# Fitting a nanobody to a bacterial DUF192 protein

An oily patch on a protein is easy to touch and hard to grip. Nonpolar side chains gain from being hidden from water, but they say little about which way a partner should face, and any charged neighbours need water or polar company. The site here, on a bacterial DUF192 domain-containing protein, posed that problem, with phenylalanines and aliphatic residues lying among arginines on strands and loops.

Target sequence, possibly one domain of the protein: MRMARAVHLKTGEVFADQVGVATTFYQRTRGLLGRSAVKNGEGLYIPRCKSIHTFFMRFPIDILFLDKDHGVTRMIPCLVPFRIAVGPWPTCSVLELQCGTLGEGRFDMGDTISFLP

Starting nanobody: QVQLVESGGGSVQAGGSLRLSCAASGKTFSIFAYGWFRQAPGKEREGVAALIVSSGSTYYADSVKGRFTVSLDNAKNTVYLQMNSLKPEDTALYYCAAVDLETVLTKPQAEFKYWGQGTQVTVSA

Predicted complex (target, then binder):
């Protein structure tokens, strides 16, 4: 699986340095399912994705919904198991992160996320 | 706007099979996902299976994988839970649940909204 570093463009902060890029149908469909935890700095970027669910997950996750320019369209801190979340138009990708990564006031709507190798 | 009615519960010996049905009525075109849940006496309600209508994708609790199958008949607006190799631990009141697209699009963390009254499944040793 290809890995990337997620950067909060406005501040220059690398807020997740082990982000998997889910490009296959299997990777995109499975997401973080079957994992026992997401470690600090880990995440999953899912391109061409407007919705996610946490059915049968065992831990909460933080969610950033992103538009085509990787601008934040919605933030969901600590999405608990057995929930469904959908990004508003014009969402076209999702970044899943360790619960707590978004923090209070750490990101604003419309902030741009950059992905570096 | 959606009503769910479960049927097909009953008593069966361990190792047996049952098929539960959940008939949906009302604004069924708007349903995004169905779920099956169960609650045994003295325990919290737990998820058993889920189905996403648009993709047909299915998901299962570890305790039922390989034994239970959820499916949907779109023509009848009926979701099924085929339960094979039943164990006494499967004894519970089984609920059908659904969530509609409007809820999914408008709530930050959508959860199942519509619930049936349940059907009892009893598995004797």
């Amino acid at each position: 699986m290809r890995m990337a570093r997620a950067v909060h463009l406005k501040t220059g902060e690398v807020f997740a340095d082990q982000v998997g890029v889910a490009t296959t149908f299997y990777q995109r469909t499975r997401g973080l399912l079957g994992r026992s935890a997401v470690k600090n700095g880990e995440g999953l970027y899912i391109p061409r994705c407007k919705s996610i669910h946490t059915f049968f997950m065992r831990f909460p996750i933080d969610i950033l919904f992103l538009d085509k320019d990787h601008g934040v369209t919605r933030m969901i801190p600590c999405l608990v198991p057995f929930r469904i979340a959908v990004g508003p138009w014009p969402t076209c990708s999702v970044l899943e992160l360790q619960c707590g990564t978004l923090g209070e006031g750490r990101f604003d709507m419309g902030d741009t996320i950059s992905f570096l190798p | 706007q959606v009503q769910l009615v479960e049927s097909g519960g009953g008593s069966v010996q361990a190792g047996g099979s049952l098929r539960l049905s959940c008939a949906a009525s009302g604004k069924t075109f708007s349903i995004f996902a169905y779920g099956w849940f169960r609650q045994a006496p003295g325990k919290e309600r737990e998820g058993v299976a889920a189905l996403i209508v648009s993709s047909g994708s299915t998901y299962y609790a570890d305790s039922v994988k390989g034994r239970f199958t959820v499916s949907l008949d779109n023509a009848k607006n009926t979701v099924y839970l085929q339960m094979n190799s039943l164990k006494p631990e499967d004894t519970a009141l089984y609920y059908c649940a659904a969530v509609d697209l409007e809820t999914v699009l408008t709530k930050p963390q959508a959860e199942f909204k519509y619930w049936g009254q349940g059907t009892q499944v009893t598995v004797s040793a």

All structures and changes in binding described here came from computation, not from measurement. Residues are numbered sequentially along each chain, not by an antibody scheme. In each step, a script made substitutions in the best design so far, called the reference.

## CDR2 and its neighbouring loops

The starting nanobody had no reliably modelled position on the target, so none of its residues had dependable contacts. Step 1 changed Ala50 to Pro and Ile52 to Pro in CDR2, and Phe112 to Leu in CDR3. The predicted effect was negative, and the placement stayed uncertain. Prolines restrict the backbone and may have distorted CDR2, but there were no contacts to support an explanation.

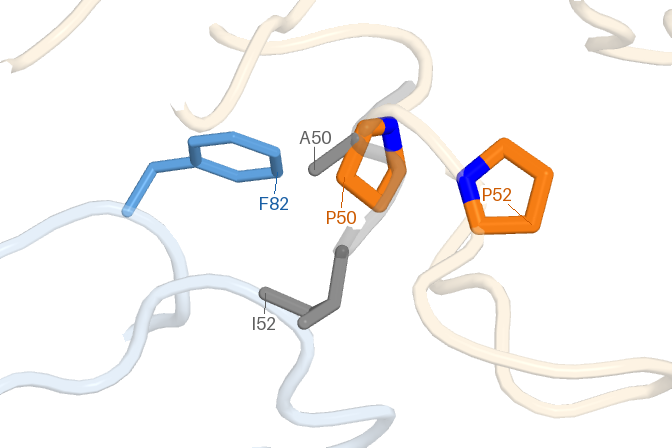
Ala50 to Pro and Ile52 to Pro near target Phe82, with the old binder laid onto the new pose, old side chains in gray, new ones in orange and target residues in blue. The close-ups each come from a single predicted structure, whose polar contacts are dashed; the text goes by what most predictions agree on, which may be fewer bonds.

Step 2, again from the starting design, tried Ala50 to Thr, Tyr59 to Met and Ala110 to Leu. The set was predicted to be harmful. The binder still had no settled position, leaving the cause unclear.

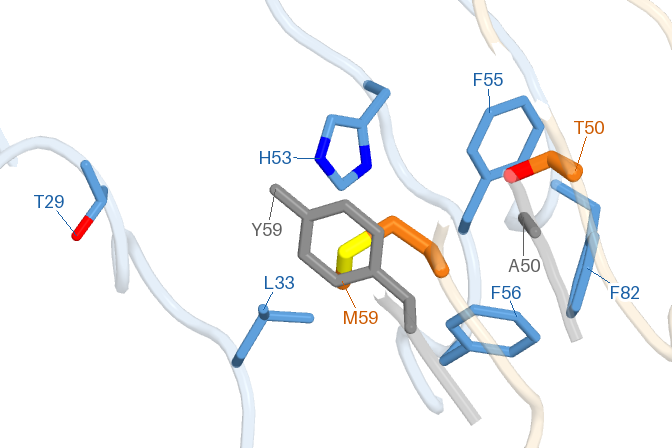
Tyr59 to Met and Ala50 to Thr, with target His53, Phe55 and Phe56.

## CDR3 and the strand around target Ile84

Step 3 changed Phe32 to Tyr in CDR1, and Gln109 to Trp and Glu111 to Thr in CDR3, all positions without an established partner. The predicted effect was positive, and this became the reference. A defined interface appeared. Tyr32 met target Ile84, Trp109 lay against target Leu79 and Arg83, and Thr111 touched that arginine while hydrogen bonding to the backbone of target Phe82. A broad ring and a directional bond plausibly fixed the orientation, though no single substitution could be credited.

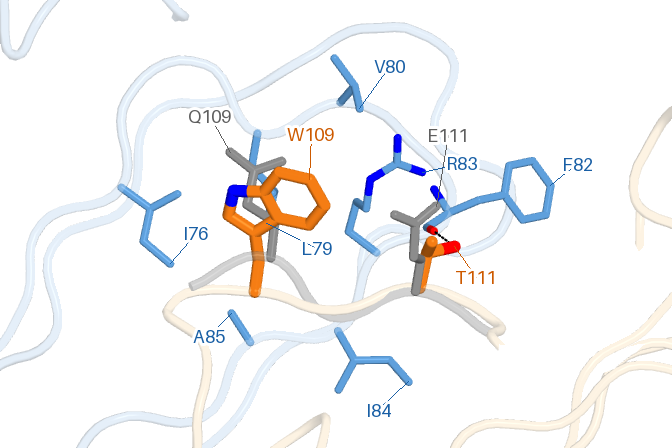
Gln109 to Trp and Glu111 to Thr, with target Leu79, Phe82 and Arg83.

Step 4 combined Val104 to Ala with Ala110 to Pro. The valine had rested on target Ile84 and Val86, while Ala110 shared a backbone hydrogen bond with target Ile84. The pair was predicted to be very harmful, and the binder lost its defined position. Proline has no amide hydrogen and may have disrupted the backbone pairing, while shortening the valine removed nonpolar surface.

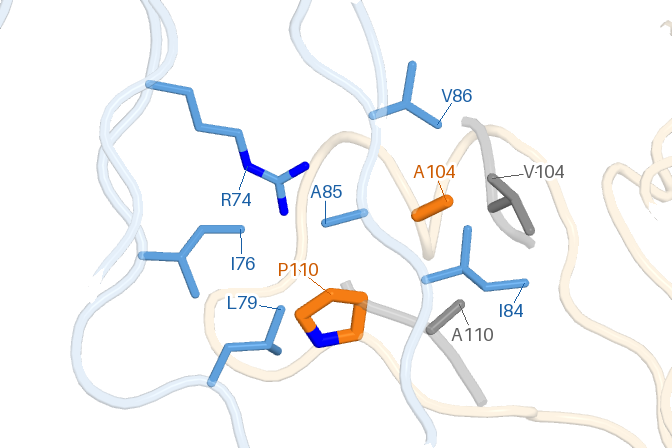
Ala110 to Pro and Val104 to Ala, with target Ile84, Ala85 and Val86.

## The interface from target His53 to Arg74

In step 5, the substitutions were Tyr59 to Val and Pro108 to Phe. The tyrosine, in CDR2, had hydrogen bonded to target His53 and leaned on it, Phe55 and Phe56. The proline had grazed target Arg74, Ile76, Ala85 and Val86. The predicted effect was negative. Val59 kept the tyrosine's neighbours and added target Leu33, but lost the hydrogen bond, and Phe108 touched only target Arg74. Although new contacts appeared elsewhere, losing a flat ring or a loop-stiffening proline may have mattered more.

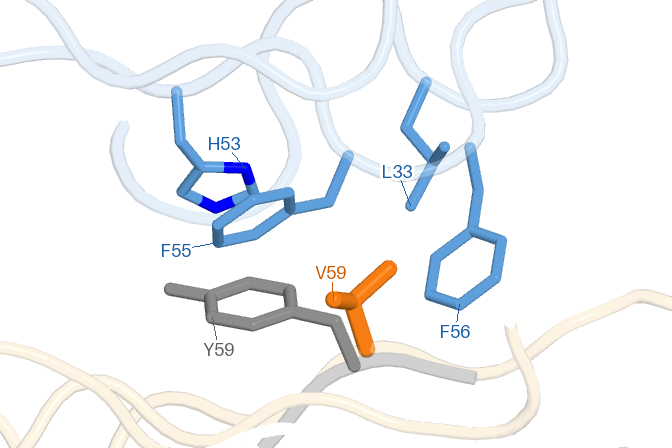
Tyr59 to Val, with target Leu33, His53, Phe55 and Phe56.

Step 6 made Ile52 to Leu, where the isoleucine had touched target Phe55, and Tyr59 to Phe, removing the hydroxyl of the tyrosine bonded to target His53. Together they were predicted to be helpful, and both were carried forward. Leu52 still met target Phe55, and Phe59 stayed against target His53, Phe55 and Phe56. The hydrogen bond was apparently dispensable, perhaps because it barely repaid the cost of taking a hydroxyl out of water.

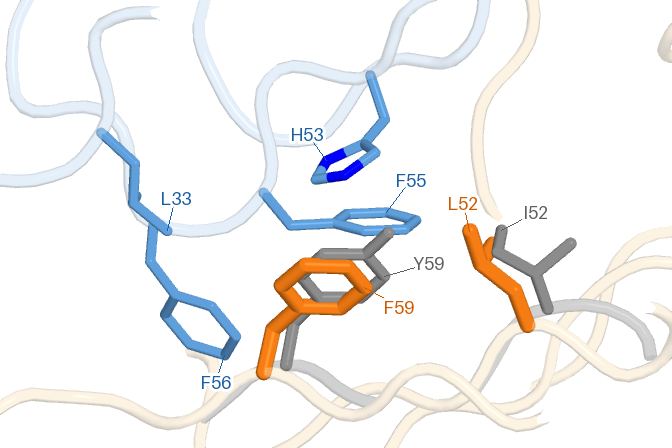
Tyr59 to Phe and Ile52 to Leu, with target His53, Phe55 and Phe56.

Step 7 tested Pro108 to Glu, at the light contact with target Arg74 and its neighbours, and Ala110 to Ile, at the backbone bond to target Ile84. The predicted effect was strongly negative, with no dependable placement left. Glutamate might have paired with the arginine, but any such benefit was outweighed. Isoleucine keeps its amide hydrogen, so the poor showing of Leu, Pro and Ile at 110 could reflect a shortage of room, although none was tried alone.

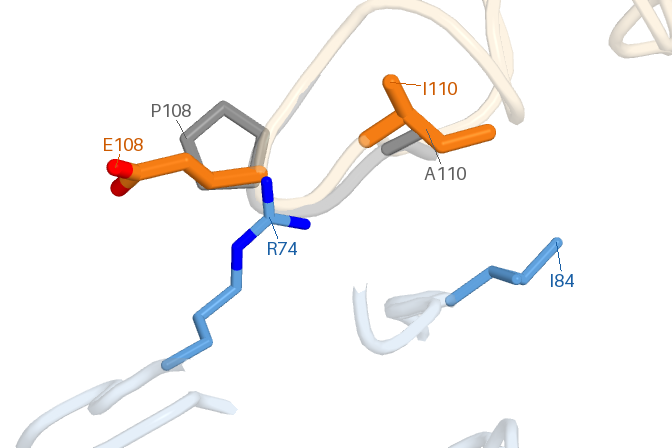
Pro108 to Glu and Ala110 to Ile, with target Arg74 and Ile84.

## Around target Phe55 and Phe56

Step 8 was a single substitution, Ala50 to Val, at a residue touching target Phe55. It was predicted to be helpful and joined the reference. Val50 reached target Phe56 as well, although binder Leu52 and Phe59 lost contact with Phe55. The extra methyl groups probably filled space beside the rings. Threonine, tried earlier among other changes, has a similar shape but would put a hydroxyl in this oily spot.

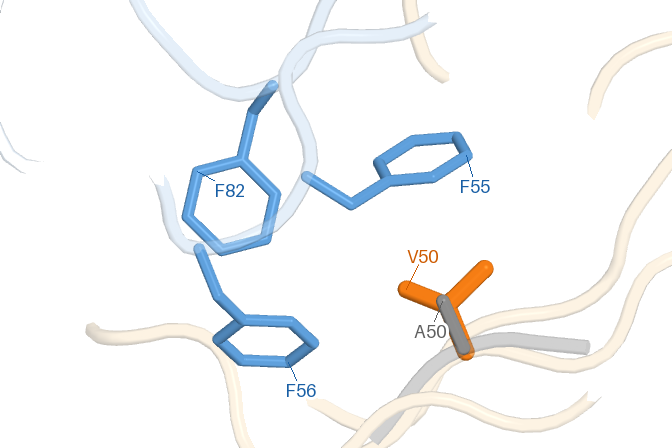
Ala50 to Val, with target Phe55, Phe56 and Phe82.

Phe112 also lay against target Phe55, and step 9 tried Phe112 to Leu on its own. The swap was predicted to be harmless, with no clear gain, so the reference kept its phenylalanine. Leu112 held the same contact, and binder Phe59 picked up target Leu33. Nonpolar bulk seemed sufficient at 112, aromatic or not.

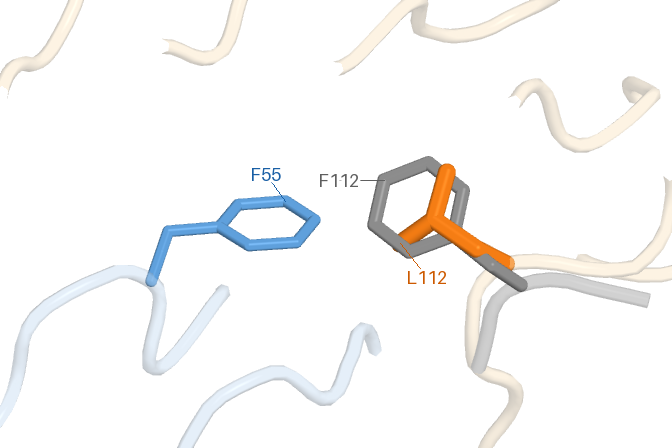
Phe112 to Leu, with target Phe55.

## CDR3 and CDR2 across both patches

Step 10 changed Val99 to Ser at the base of CDR3, where the valine only brushed target Ile84. The predicted effect was strongly negative. Ser99 made no lasting contact with the target. So faint a contact hardly explained so large a loss; the valine may also have supported the loop or shielded the interface from water.

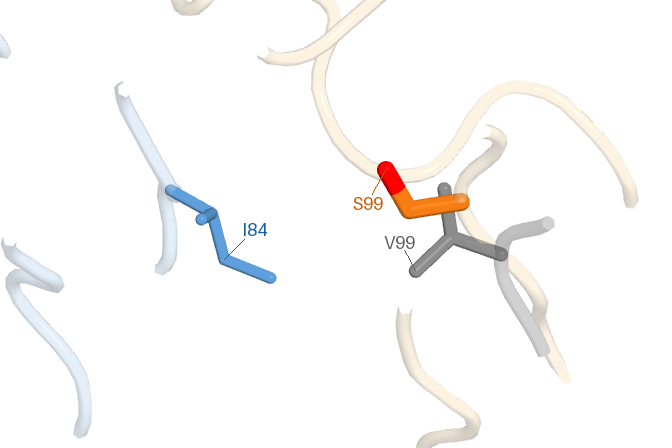
Val99 to Ser, with target Ile84.

Step 11 brought Val50 to Trp, Lys107 to Glu and Trp109 to Glu. The valine had sat against target Phe55 and Phe56, the lysine had skimmed target Arg74, and the tryptophan had covered target Leu79 and Arg83. This combination was predicted to be very harmful, and the binder's position became uncertain. Crowding at 50 or loss of the ring at 109 could have been responsible, and acids near the arginines did not compensate.

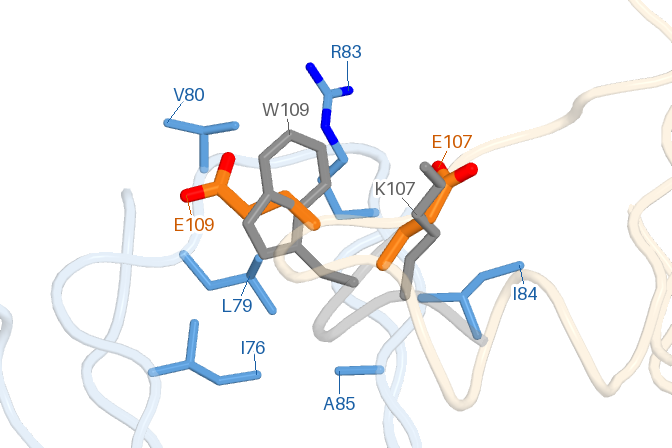
Trp109 to Glu and Lys107 to Glu, with target Leu79, Arg83 and Ile84.

In step 12, Phe59 to Ala removed the ring lying against target His53 and Phe56. The predicted effect was negative. Ala59 reached only Phe56. Elsewhere, binder Val104 gained target Val86, but binder Phe37 lost target Phe82 and Thr111 no longer rested against target Arg83. The ring probably both covered the histidine and steadied the wider interface.

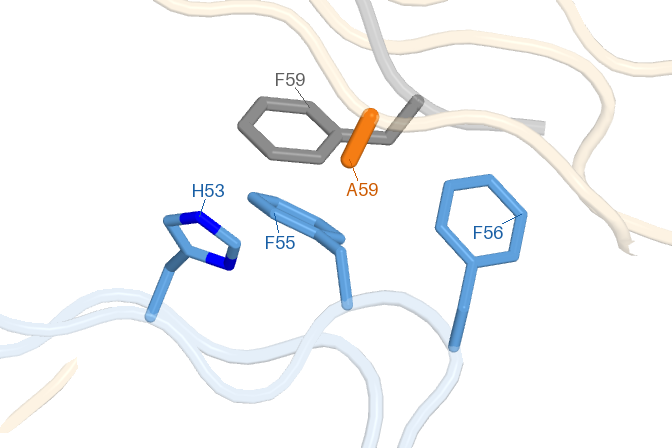
Phe59 to Ala, with target His53, Phe55 and Phe56.

Step 13 made Phe59 to Tyr at that same contact, plus Val104 to Leu, where the valine touched target Ile84. These were predicted to be harmful. Tyr59 regained its hydrogen bond to target His53 and also met target Leu33, while Leu104 stayed on target Ile84. As in step 6, the design with phenylalanine fared better, but each comparison included a second substitution, so the hydroxyl could not be singled out.

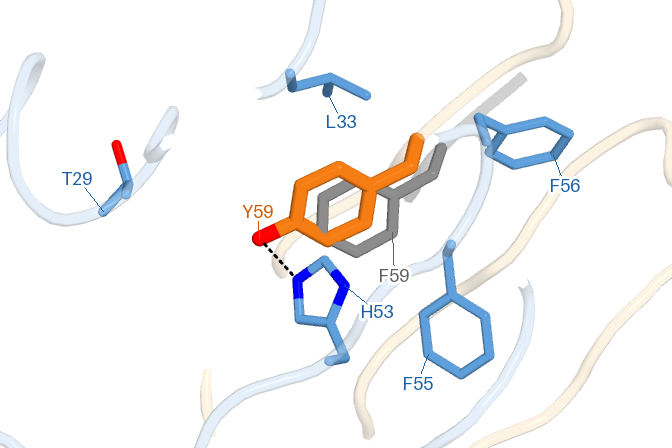
Phe59 to Tyr, with target Leu33, His53 and Phe56.

Step 14 combined Val50 to Tyr, Leu105 to Lys and Pro108 to Phe. The old residues had touched, respectively, target Phe55 and Phe56, target Val86, and, lightly, the surface around target Arg74. The predicted effect was strongly negative, and no reliable arrangement remained. Tyrosine, like tryptophan, may have been too large at 50, though a charge beside target Val86 or the loss of proline could also have hurt.

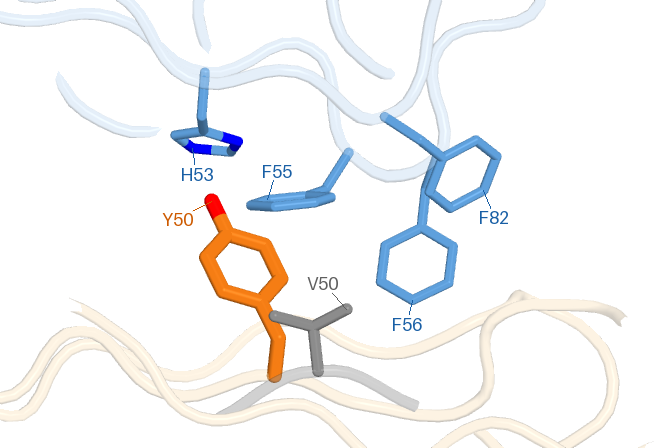
Val50 to Tyr, with target His53, Phe55 and Phe56.

Step 15 paired Val99 to Ile, at the faint contact with target Ile84, with Lys113 to Ala, at a residue with no steady partner. The predicted effect was positive, and both were kept. Ile99 bridged target Phe55 and Ile84, while Ala113 made no lasting contact. Binder Leu52 and Phe59 regained target Phe55 and Trp109 added target Ala85, though Leu105 lost target Val86. Better nonpolar filling at 99 would fit both this result and the serine's, but removing the lysine may have contributed.

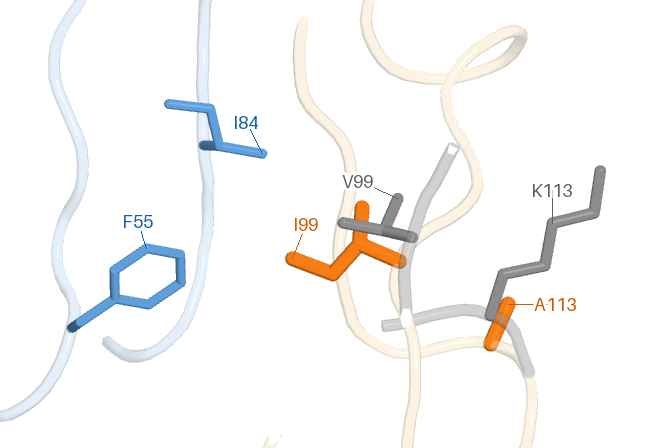
Val99 to Ile and Lys113 to Ala, with target Phe55 and Ile84.

## The interface as a whole

That design was the best overall, with a confidently modelled interface and far better predicted binding than the start. It carried Tyr32, Val50, Leu52, Phe59, Ile99, Trp109, Thr111 and Ala113 as substitutions.

Final nanobody: QVQLVESGGGSVQAGGSLRLSCAASGKTFSIYAYGWFRQAPGKEREGVAVLLVSSGSTFYADSVKGRFTVSLDNAKNTVYLQMNSLKPEDTALYYCAAIDLETVLTKPWATFAYWGQGTQVTVSA

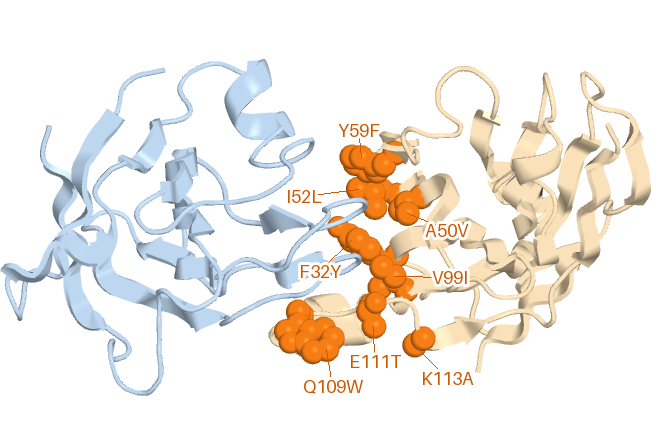
The final complex, with the target in pale blue, the binder in pale orange and side chains that differ from the start as orange spheres.

The predictions favored nonpolar cover for target Phe55 and Phe56: a compact valine at binder position 50, leucine at 52, a phenylalanine at 59 that also reached target His53, and phenylalanine or leucine at 112. Isoleucine at 99 linked that patch to target Ile84, which binder Tyr32 also touched.

Along the neighbouring stretch, the favored design had Trp109 over target Leu79, Arg83 and Ala85, a small Ala110 pairing backbones with target Ile84, and Thr111 hydrogen bonding to target Arg83 and the Phe82 backbone. Binder Pro108 met target Arg74. The framework contributed untested contacts, with Phe37 on target Phe82, Ala61 on target Phe56 and Asp62 in a salt bridge with target Arg58.

The predictions most directly disfavored serine at 99 and alanine at 59. On the weaker evidence of combined substitutions, they also argued against large rings at 50, replacing Pro108 or Ala110, and putting new charges in CDR3 at 105 or 107 to 109.